# Reading a nanobody interface with a bacterial tRNA deaminase

Target, a bacterial tRNA-specific adenosine deaminase: MPPDDEKFMNEALLEAQKAAQIGEIPIGCVIVKDGEIIGRGHNLRESTNDPTAHAEIVAMREARKKISNWRLEGCEVYITLEPCPMCAAALIMAGVKRIVFGAPNRELGACGTVWDFPNDPGFDNHPLVKSGVLRERCEKILVDFMKSLRQQ

Starting binder, a nanobody: QVQLVESGGGLVQAGGSLRLSCAASRRAFDDLSMAWFRQAPGKEREFVAKIQAYGGRKTYGDSVKGRFTISRDKGKNTVYLQMDSLKPEDTAVYYCAAGFFILGDWDDDDADYWGQGTQVTVSS

Predicted structure:
């Protein structure tokens, strides 16, 4: 297993923790180009009243500003929870090279669990997909968040 | 605190219909899958129906497929269970339940929030 995948998934987990600290569902994302993080994001839907403010979309918005380009060609994306259809399509249409996720999204996973957008012939970009990187930790942060909500 | 309140239970003749409602206390329920479970006297709690948080995919227990329909009104933070062609075997306390969409297939131990239950009695 490449050591850089776990390194960058740990960075995505740090973003997920930031979401948990502000009462958002703890999903985090980092976008990497040439071994460097160029975008970071975590779930902000409630905090910003924006239904599209998923970790991936927030990270993409930061990355595009840093490189002054809406295209993210050559980029690798690390996300703690398998992207939903909105985010999977956004990443594919932006031209990302590789999508790495930790925990499967059993209800809305669009990168192999419920749908498989990266391999769908209707798209002209087919990023490589790697699943299960630090999966147990990615699942645990979500389980712990759920336990904290029961006590509120 | 998330609260779930069921209503609409009662006594009905076999072959009849009821609609159960489950009202949620918070808009944060937009991220929660909603489900119905039931428990008859002396039996284990049984999965009835689930509706996903997004997309609205519906799943049903084998014993109710074709007779029950789950639906959701997000504007009212309410999920419904339309129960048609009721049988005496459907007699049970019906519980509304909710959980995060990523926790996978639910059983009784995996749902994060539970209502108090509403009695449905189907007479022969």
């Amino acid at each position: 297993m490449p050591p850089d995948d776990e390194k960058f998934m740990n960075e995505a987990l740090l973003e997920a923790q930031k979401a948990a600290q502000i009462g958002e569902i703890p999903i985090g994302c980092v976008i990497v180009k040439d071994g460097e993080i160029i975008g970071r994001g975590h779930n902000l839907r409630e905090s910003t009243n924006d239904p599209t403010a998923h970790a991936e979309i927030v990270a993409m918005r930061e990355a595009r500003k840093k490189i002054s380009n809406w295209r993210l060609e050559g980029c690798e994306v690390y996300i703690t929870l398998e992207p939903c259809p909105m985010c999977a399509a956004a990443l594919i249409m932006a031209g990302v090279k590789r999508i790495v996720f930790g925990a499967p999204n059993r209800e809305l996973g669009a990168c192999g669990t419920v749908w498989d957008f990266p391999n769908d012939p209707g798209f002209d970009n087919h990023p490589l997909v790697k699943s299960g990187v630090l999966r147990e930790r990615c699942e645990k942060i979500l389980v712990d968040f759920m336990k904290s909500l029961r006590q509120q | 605190q998330v609260q779930l309140v069921e209503s609409g239970g009662g006594l009905v003749q076999a072959g009849g219909s009821l609609r159960l409602s489950c009202a949620a206390s918070r808009r944060a329920f937009d991220d929660l899958s909603m489900a119905w479970f039931r428990q008859a006297p002396g039996k284990e709690r049984e999965f009835v129906a689930k509706i996903q948080a997004y997309g609205g995919r519906k799943t049903y227990g084998d014993s109710v497929k074709g007779r029950f329909t789950i639906s959701r009104d997000k504007g009212k933070n309410t999920v419904y269970l339309q129960m048609d062609s009721l049988k005496p075997e459907d007699t049970a306390v019906y519980y509304c339940a909710a959980g995060f969409f990523i926790l996978g297939d639910w059983d009784d131990d995996d749902a994060d929030y539970w209502g108090q239950g509403t009695q449905v009695t189907v007479s022969s």

The site spans the target's loops at G23–I25, L81 and P104–L108, its helical R45 and E46, and a helix running from E139 to R150. Numbering is sequential along each chain, not by an antibody scheme.

All structures and effects here come from computed comparisons, not measurements. Each round makes one or more swaps in the parent, the best binder so far.

## CDR1 and the loops facing target E107

Q: Binder A28, in CDR1, has no steady target contact. Does A28F help or harm predicted binding?

A: It helps, and becomes the parent. F28 packs against target I25, F145 and L149, probably covering a hydrophobic patch that alanine cannot reach.

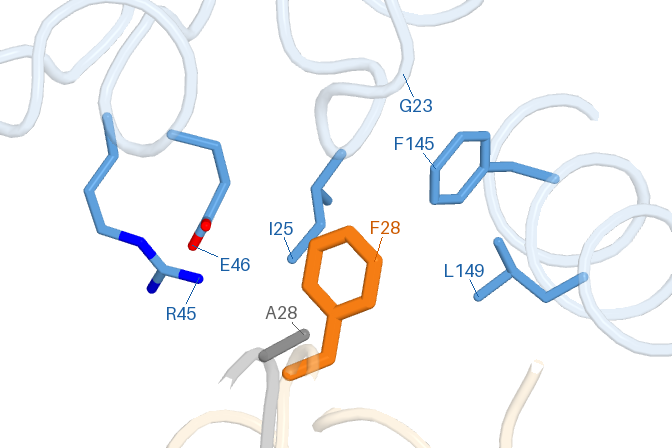
A28F near target I25, F145 and L149, with the old side chain gray, the new one orange and target residues blue. Dashes in these pictures mark polar contacts in a single prediction; the text counts only contacts that most of the models share.

Q: Binder G104, in CDR3, grazes target R106 and E107. Is complex formation favoured or disfavoured by G104Q?

A: Neither; predicted formation is about the same, and the parent stays. Q104 rests against target R106, a contact that apparently adds little.

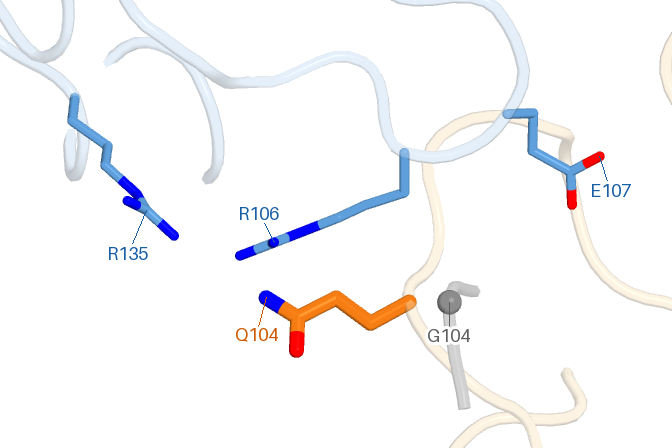
G104Q near target R106 and E107.

Q: In CDR2, binder Q52 touches target E107 and hydrogen-bonds to its backbone. In CDR3, F101 packs against target I25, L81 and E107. Do Q52R and F101G together improve recognition?

A: Yes, predicted recognition improves, and both are carried forward. R52 forms a salt bridge with target E107, while G101 only brushes the target. Binder I102 and V2 gain backbone hydrogen bonds to target R106 and L149, respectively. Binder Y54 trades its bond to target R45 for contact with E107. Glycine may let CDR3 settle closer, but neither swap is tested alone.

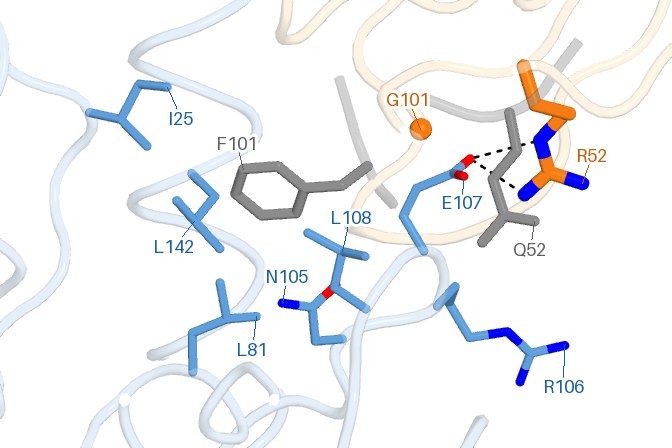
Q52R and F101G near target I25, L81, R106 and E107.

Q: Binder F28 lies against target I25, F145 and L149. Does F28S help or harm?

A: It harms predicted binding severely and is dropped. The model finds no reliable placement for the binder, suggesting that this parent depends on a hydrophobic contact that small, polar serine cannot supply.

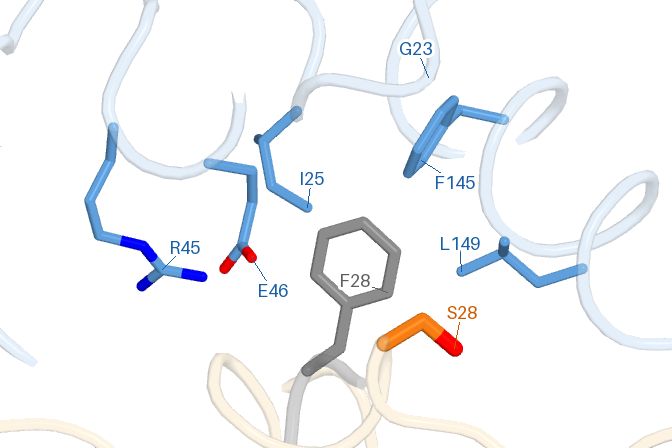
F28S near target I25, F145 and L149.

Q: Binder R27, in CDR1, hydrogen-bonds to the backbone of target G23, and G104 skims target R106. Is the complex favoured or disfavoured by R27H with G104E?

A: Disfavoured in the model, so the parent stands. H27 makes no lasting contact, and E104 forms no salt bridge with target R106. Binder L103 gains a backbone hydrogen bond to R106, while V2 loses its bond to target L149. Histidine may be too short to reach G23, though either swap could be responsible.

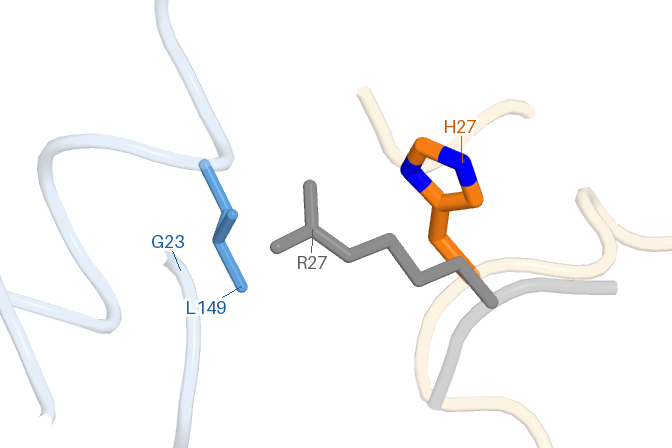
R27H near target G23 and L149.

## CDR2 and CDR3 along target R106–L108

Q: Binder Y54, in CDR2, packs against target E107 and L108. L103, in CDR3, packs against target E139 and L142. Does Y54F with L103G improve recognition?

A: No, predicted recognition worsens, and neither is kept. F54 retains only target L108, and G103 merely grazes target P104. The backbone bonds from binder V2 and I102 also disappear. Removing leucine plausibly loosens CDR3 from the helix, but the two effects cannot be separated.

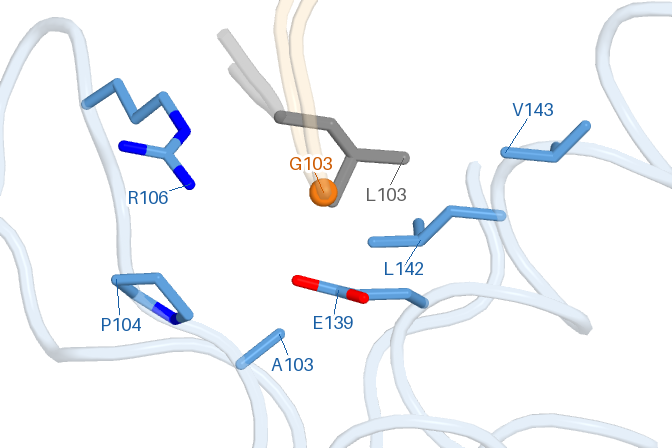
L103G near target P104, E139 and L142.

Q: Binder I102, in CDR3, packs against target E107, L142 and M146 and bonds backbone to backbone with R106. G104 lightly touches that arginine. Do I102K and G104A help or harm?

A: They greatly harm predicted binding and are discarded. K102 keeps the backbone bond but trades its packing partners for target L81, while A104 stays marginal. A charge beside hydrophobic L142 and M146 is the likelier cause, although alanine's share is unknown.

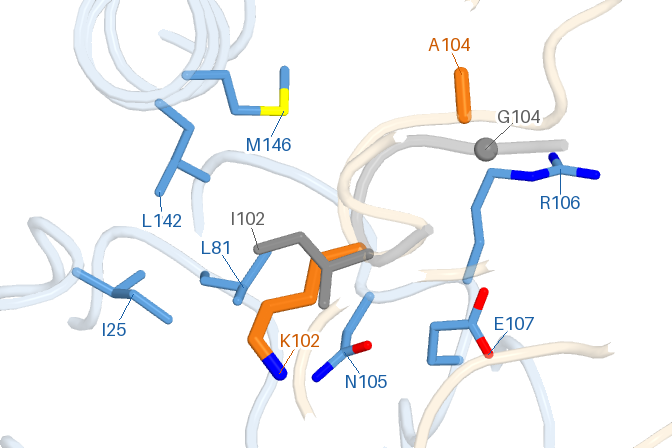
I102K and G104A near target L81, R106, L142 and M146.

Q: Binder R52 forms a salt bridge with target E107. Is complex formation favoured or disfavoured by R52N?

A: Neither; the prediction hardly moves, and R52 stays. N52 touches E107 without a charge pair, so the bridge appears dispensable. This hints that F101G mattered more in the earlier double swap.

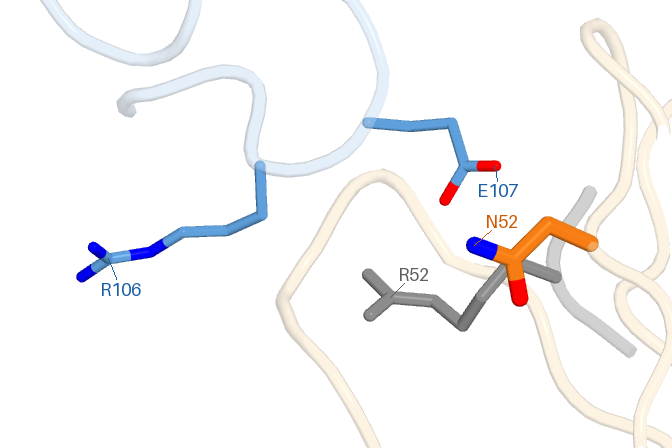
R52N near target R106 and E107.

## Binder positions 28, 31 and 54

Q: In CDR1, binder F28 covers target I25, F145 and L149, while D31 touches I25 and forms a salt bridge with target R45. Does F28G with D31N improve recognition?

A: No, predicted recognition is far worse, and the parent stays. No dependable pose emerges. Since F28S alone does the same, losing the ring may be explanation enough, which leaves the value of D31's charge unresolved.

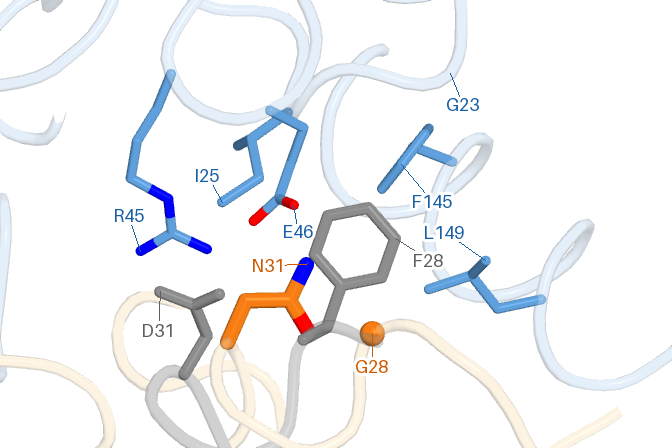
F28G and D31N near target I25, R45, F145 and L149.

Q: Binder F28 again starts against target I25, F145 and L149. Does F28L help or harm?

A: It harms predicted binding and is not kept. L28 holds target I25 and F145 but misses L149. Binder R27 shifts its hydrogen bond from target G23 to Q152, which binder Q1 also touches. Leucine has suitable chemistry but seems too small to span the patch.

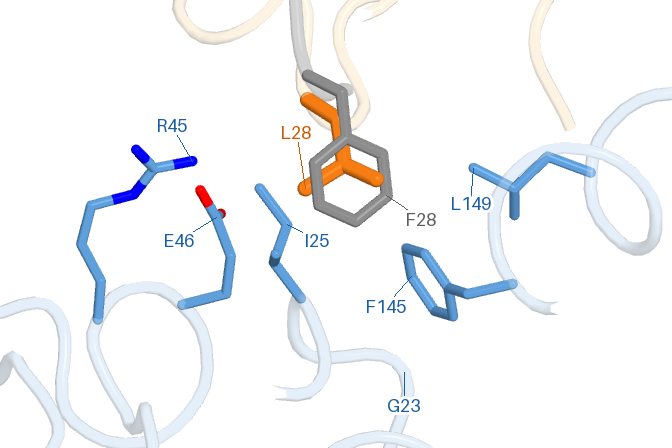
F28L near target G23, I25, F145 and L149.

Q: Binder Y54 rests on target E107 and L108. Is the complex favoured or disfavoured by Y54S?

A: Favoured in the model, and this becomes the parent. S54 keeps contact with target L108 and hydrogen-bonds to E107 through both backbone and side chain. Binder D112 also gains packing against target R150. Serine's short reach probably places its hydroxyl where the glutamate can use it.

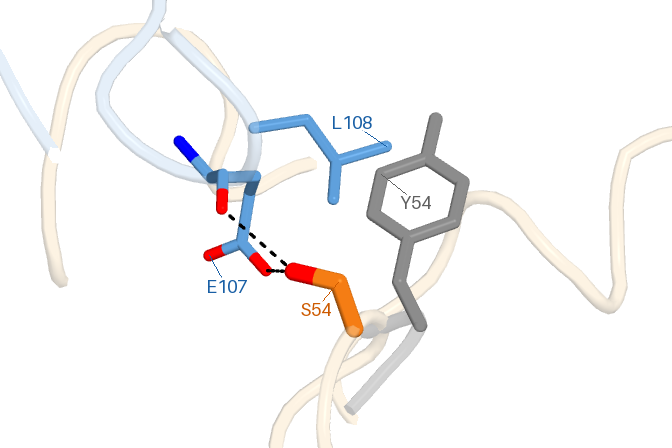
Y54S near target E107 and L108.

Q: In this parent, binder F28 touches target E46 as well as I25, F145 and L149. Does F28L improve recognition here?

A: No, predicted recognition worsens sharply, so F28 remains. L28 again reaches only target I25 and F145, and a new contact between binder L103 and target V143 does not compensate. The larger penalty may reflect the ring's broader fit in this parent.

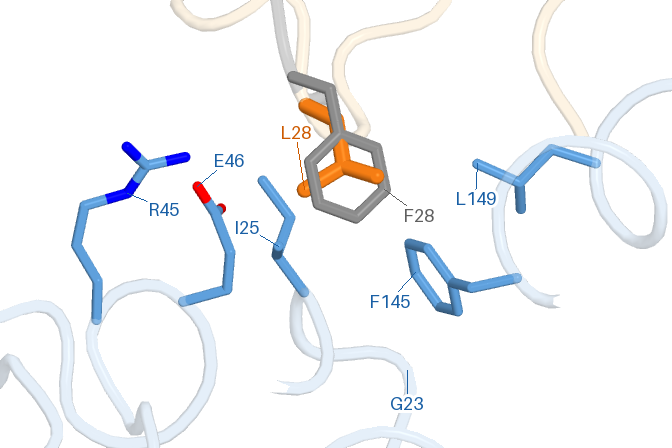
F28L near target I25, E46, F145 and L149.

Q: With binder F28 on target I25, E46, F145 and L149, does F28N help or harm?

A: It badly harms predicted binding and is dropped. The binder has no trustworthy pose. Asparagine is close to leucine in size, so its polarity probably adds to the cost of losing the ring.

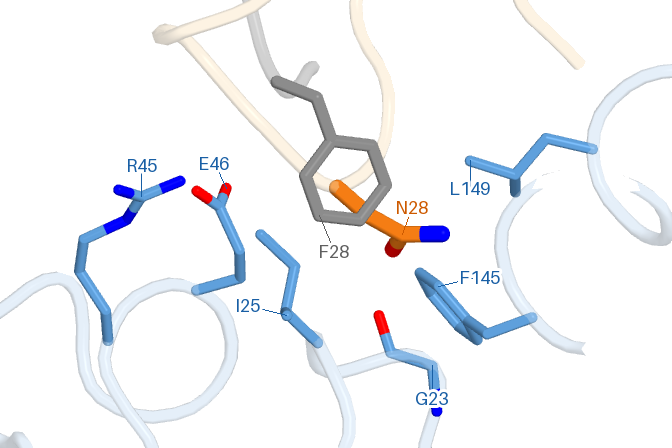
F28N laid onto the parent's pose, near target I25, E46, F145 and L149.

## CDR3 against the target's E139–R150 helix

Q: Binder Y113 packs against target L149 and R150 and hydrogen-bonds to the backbone of M146. Is complex formation favoured or disfavoured by Y113M?

A: Disfavoured, by prediction, so Y113 stays. M113 touches target M146 and L149 but loses R150 and the hydrogen bond. Neighbouring contacts reshuffle, with binder I102 and L103 both leaving M146. Tyrosine likely suits this spot by offering a ring and a hydroxyl together.

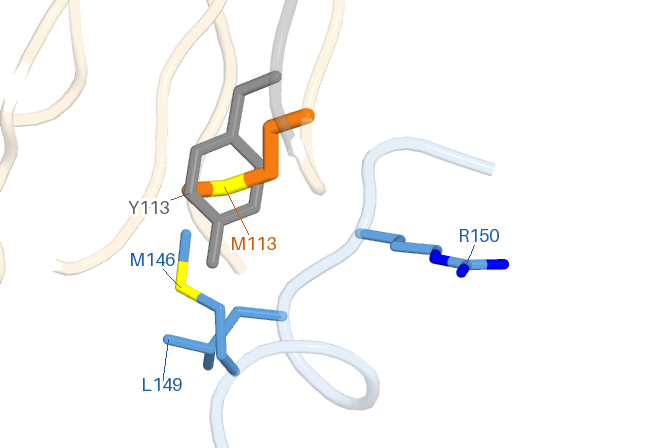
Y113M near target M146, L149 and R150.

Q: Binder F100 packs against target M146 and L149. Does F100Y improve recognition?

A: No, predicted recognition is much worse, and the swap is dropped. Y100 keeps both partners, but binder V2 leaves target L149, I102 trades target L142 for L81, and S54 loses its backbone bond to target E107. The ring's own contacts do not explain the drop; its hydroxyl may fit poorly and displace the loops.

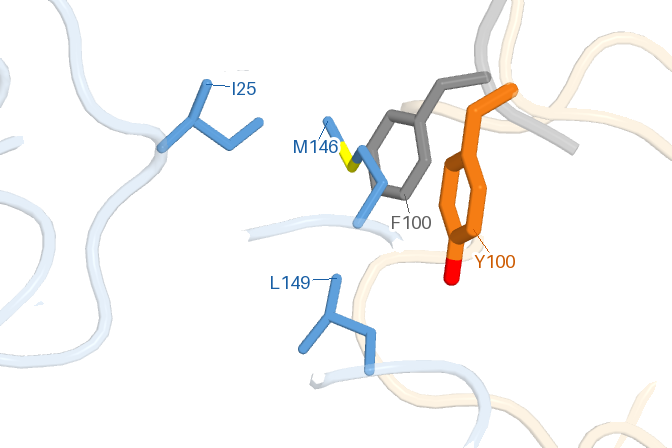
F100Y near target I25, M146 and L149.

Q: Binder R52 pairs with target E107, and F100 sits on target M146 and L149. Do R52Q and F100Q help or harm?

A: They strongly harm predicted binding, and the parent stands. Q52 touches E107 without a salt bridge, though binder A53 gains a backbone bond to it. Q100 keeps only M146, binder V2 leaves L149, and I102 moves off the helix toward target L81. Because R52N was tolerated earlier, polarity at position 100 is the likelier cause.

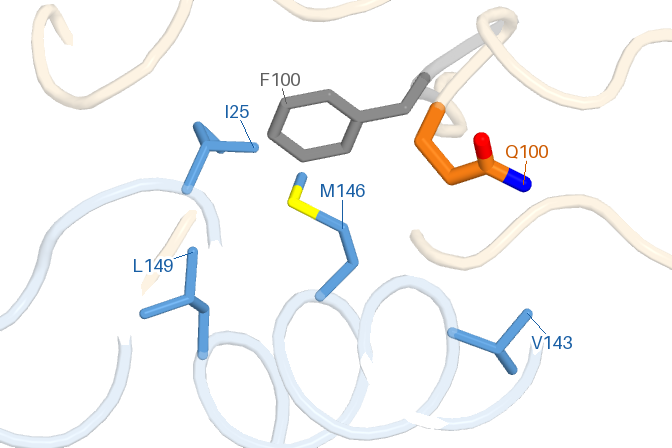
F100Q near target I25, M146 and L149.

Q: Binder L103 packs against target E139, L142 and M146. Is the complex favoured or disfavoured by L103I?

A: Disfavoured in the model, so L103 stays. I103 keeps target M146 and gains V143 and a backbone bond to R106, but loses E139 and L142. Branching nearer the backbone probably fits this helix face less well.

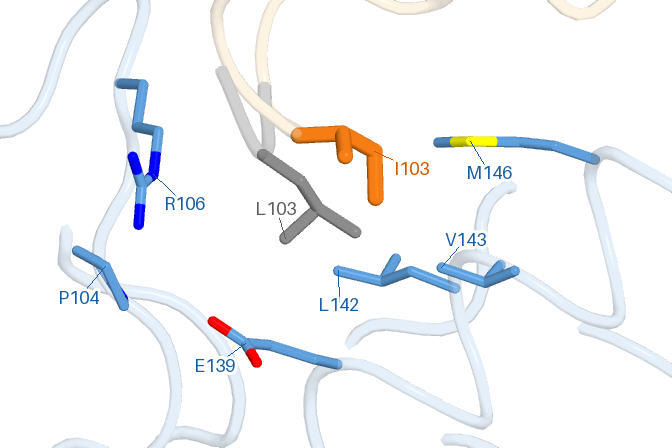
L103I near target R106, E139, L142, V143 and M146.

## What this target wants

The best design carries A28F, Q52R, Y54S and F101G and is predicted to bind far better than the start.

Its sequence: QVQLVESGGGLVQAGGSLRLSCAASRRFFDDLSMAWFRQAPGKEREFVAKIRASGGRKTYGDSVKGRFTISRDKGKNTVYLQMDSLKPEDTAVYYCAAGFGILGDWDDDDADYWGQGTQVTVSS

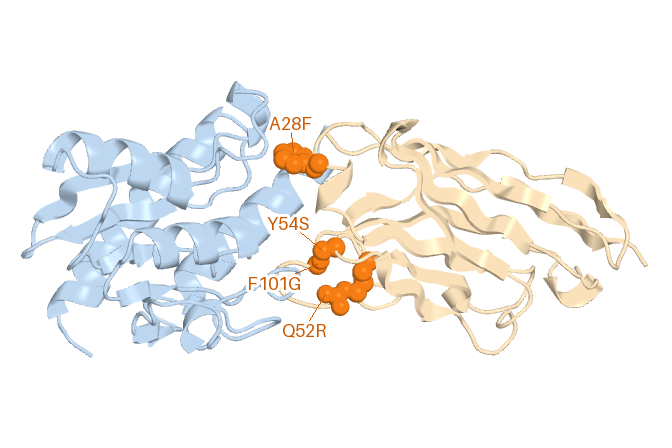
The whole final complex, with the target pale blue, the binder pale orange and changed side chains as orange spheres.

The predictions favour a hydrophobic core, with binder F28 spanning target I25, F145 and L149, and F100 on target M146 and L149. Binder L103 and Y113 suit the same helix, as I102 probably does.

Along the target's R106–L108 loop, they favour a small hydrogen-bonding serine at binder position 54 and, less certainly, glycine at 101. Position 52 accepts arginine or asparagine, and 104 accepts glycine or glutamine. Binder R27 and D31 make polar contacts with target G23 and R45 and seem worth keeping, though neither is tested alone.

The predictions argue against smaller or polar side chains at binder position 28, polar groups at 100, and probably a charge at 102. Even the hydrophobic replacements F28L, L103I and Y113M weaken modelled binding, so this surface appears to need the right shape as well as the right chemistry.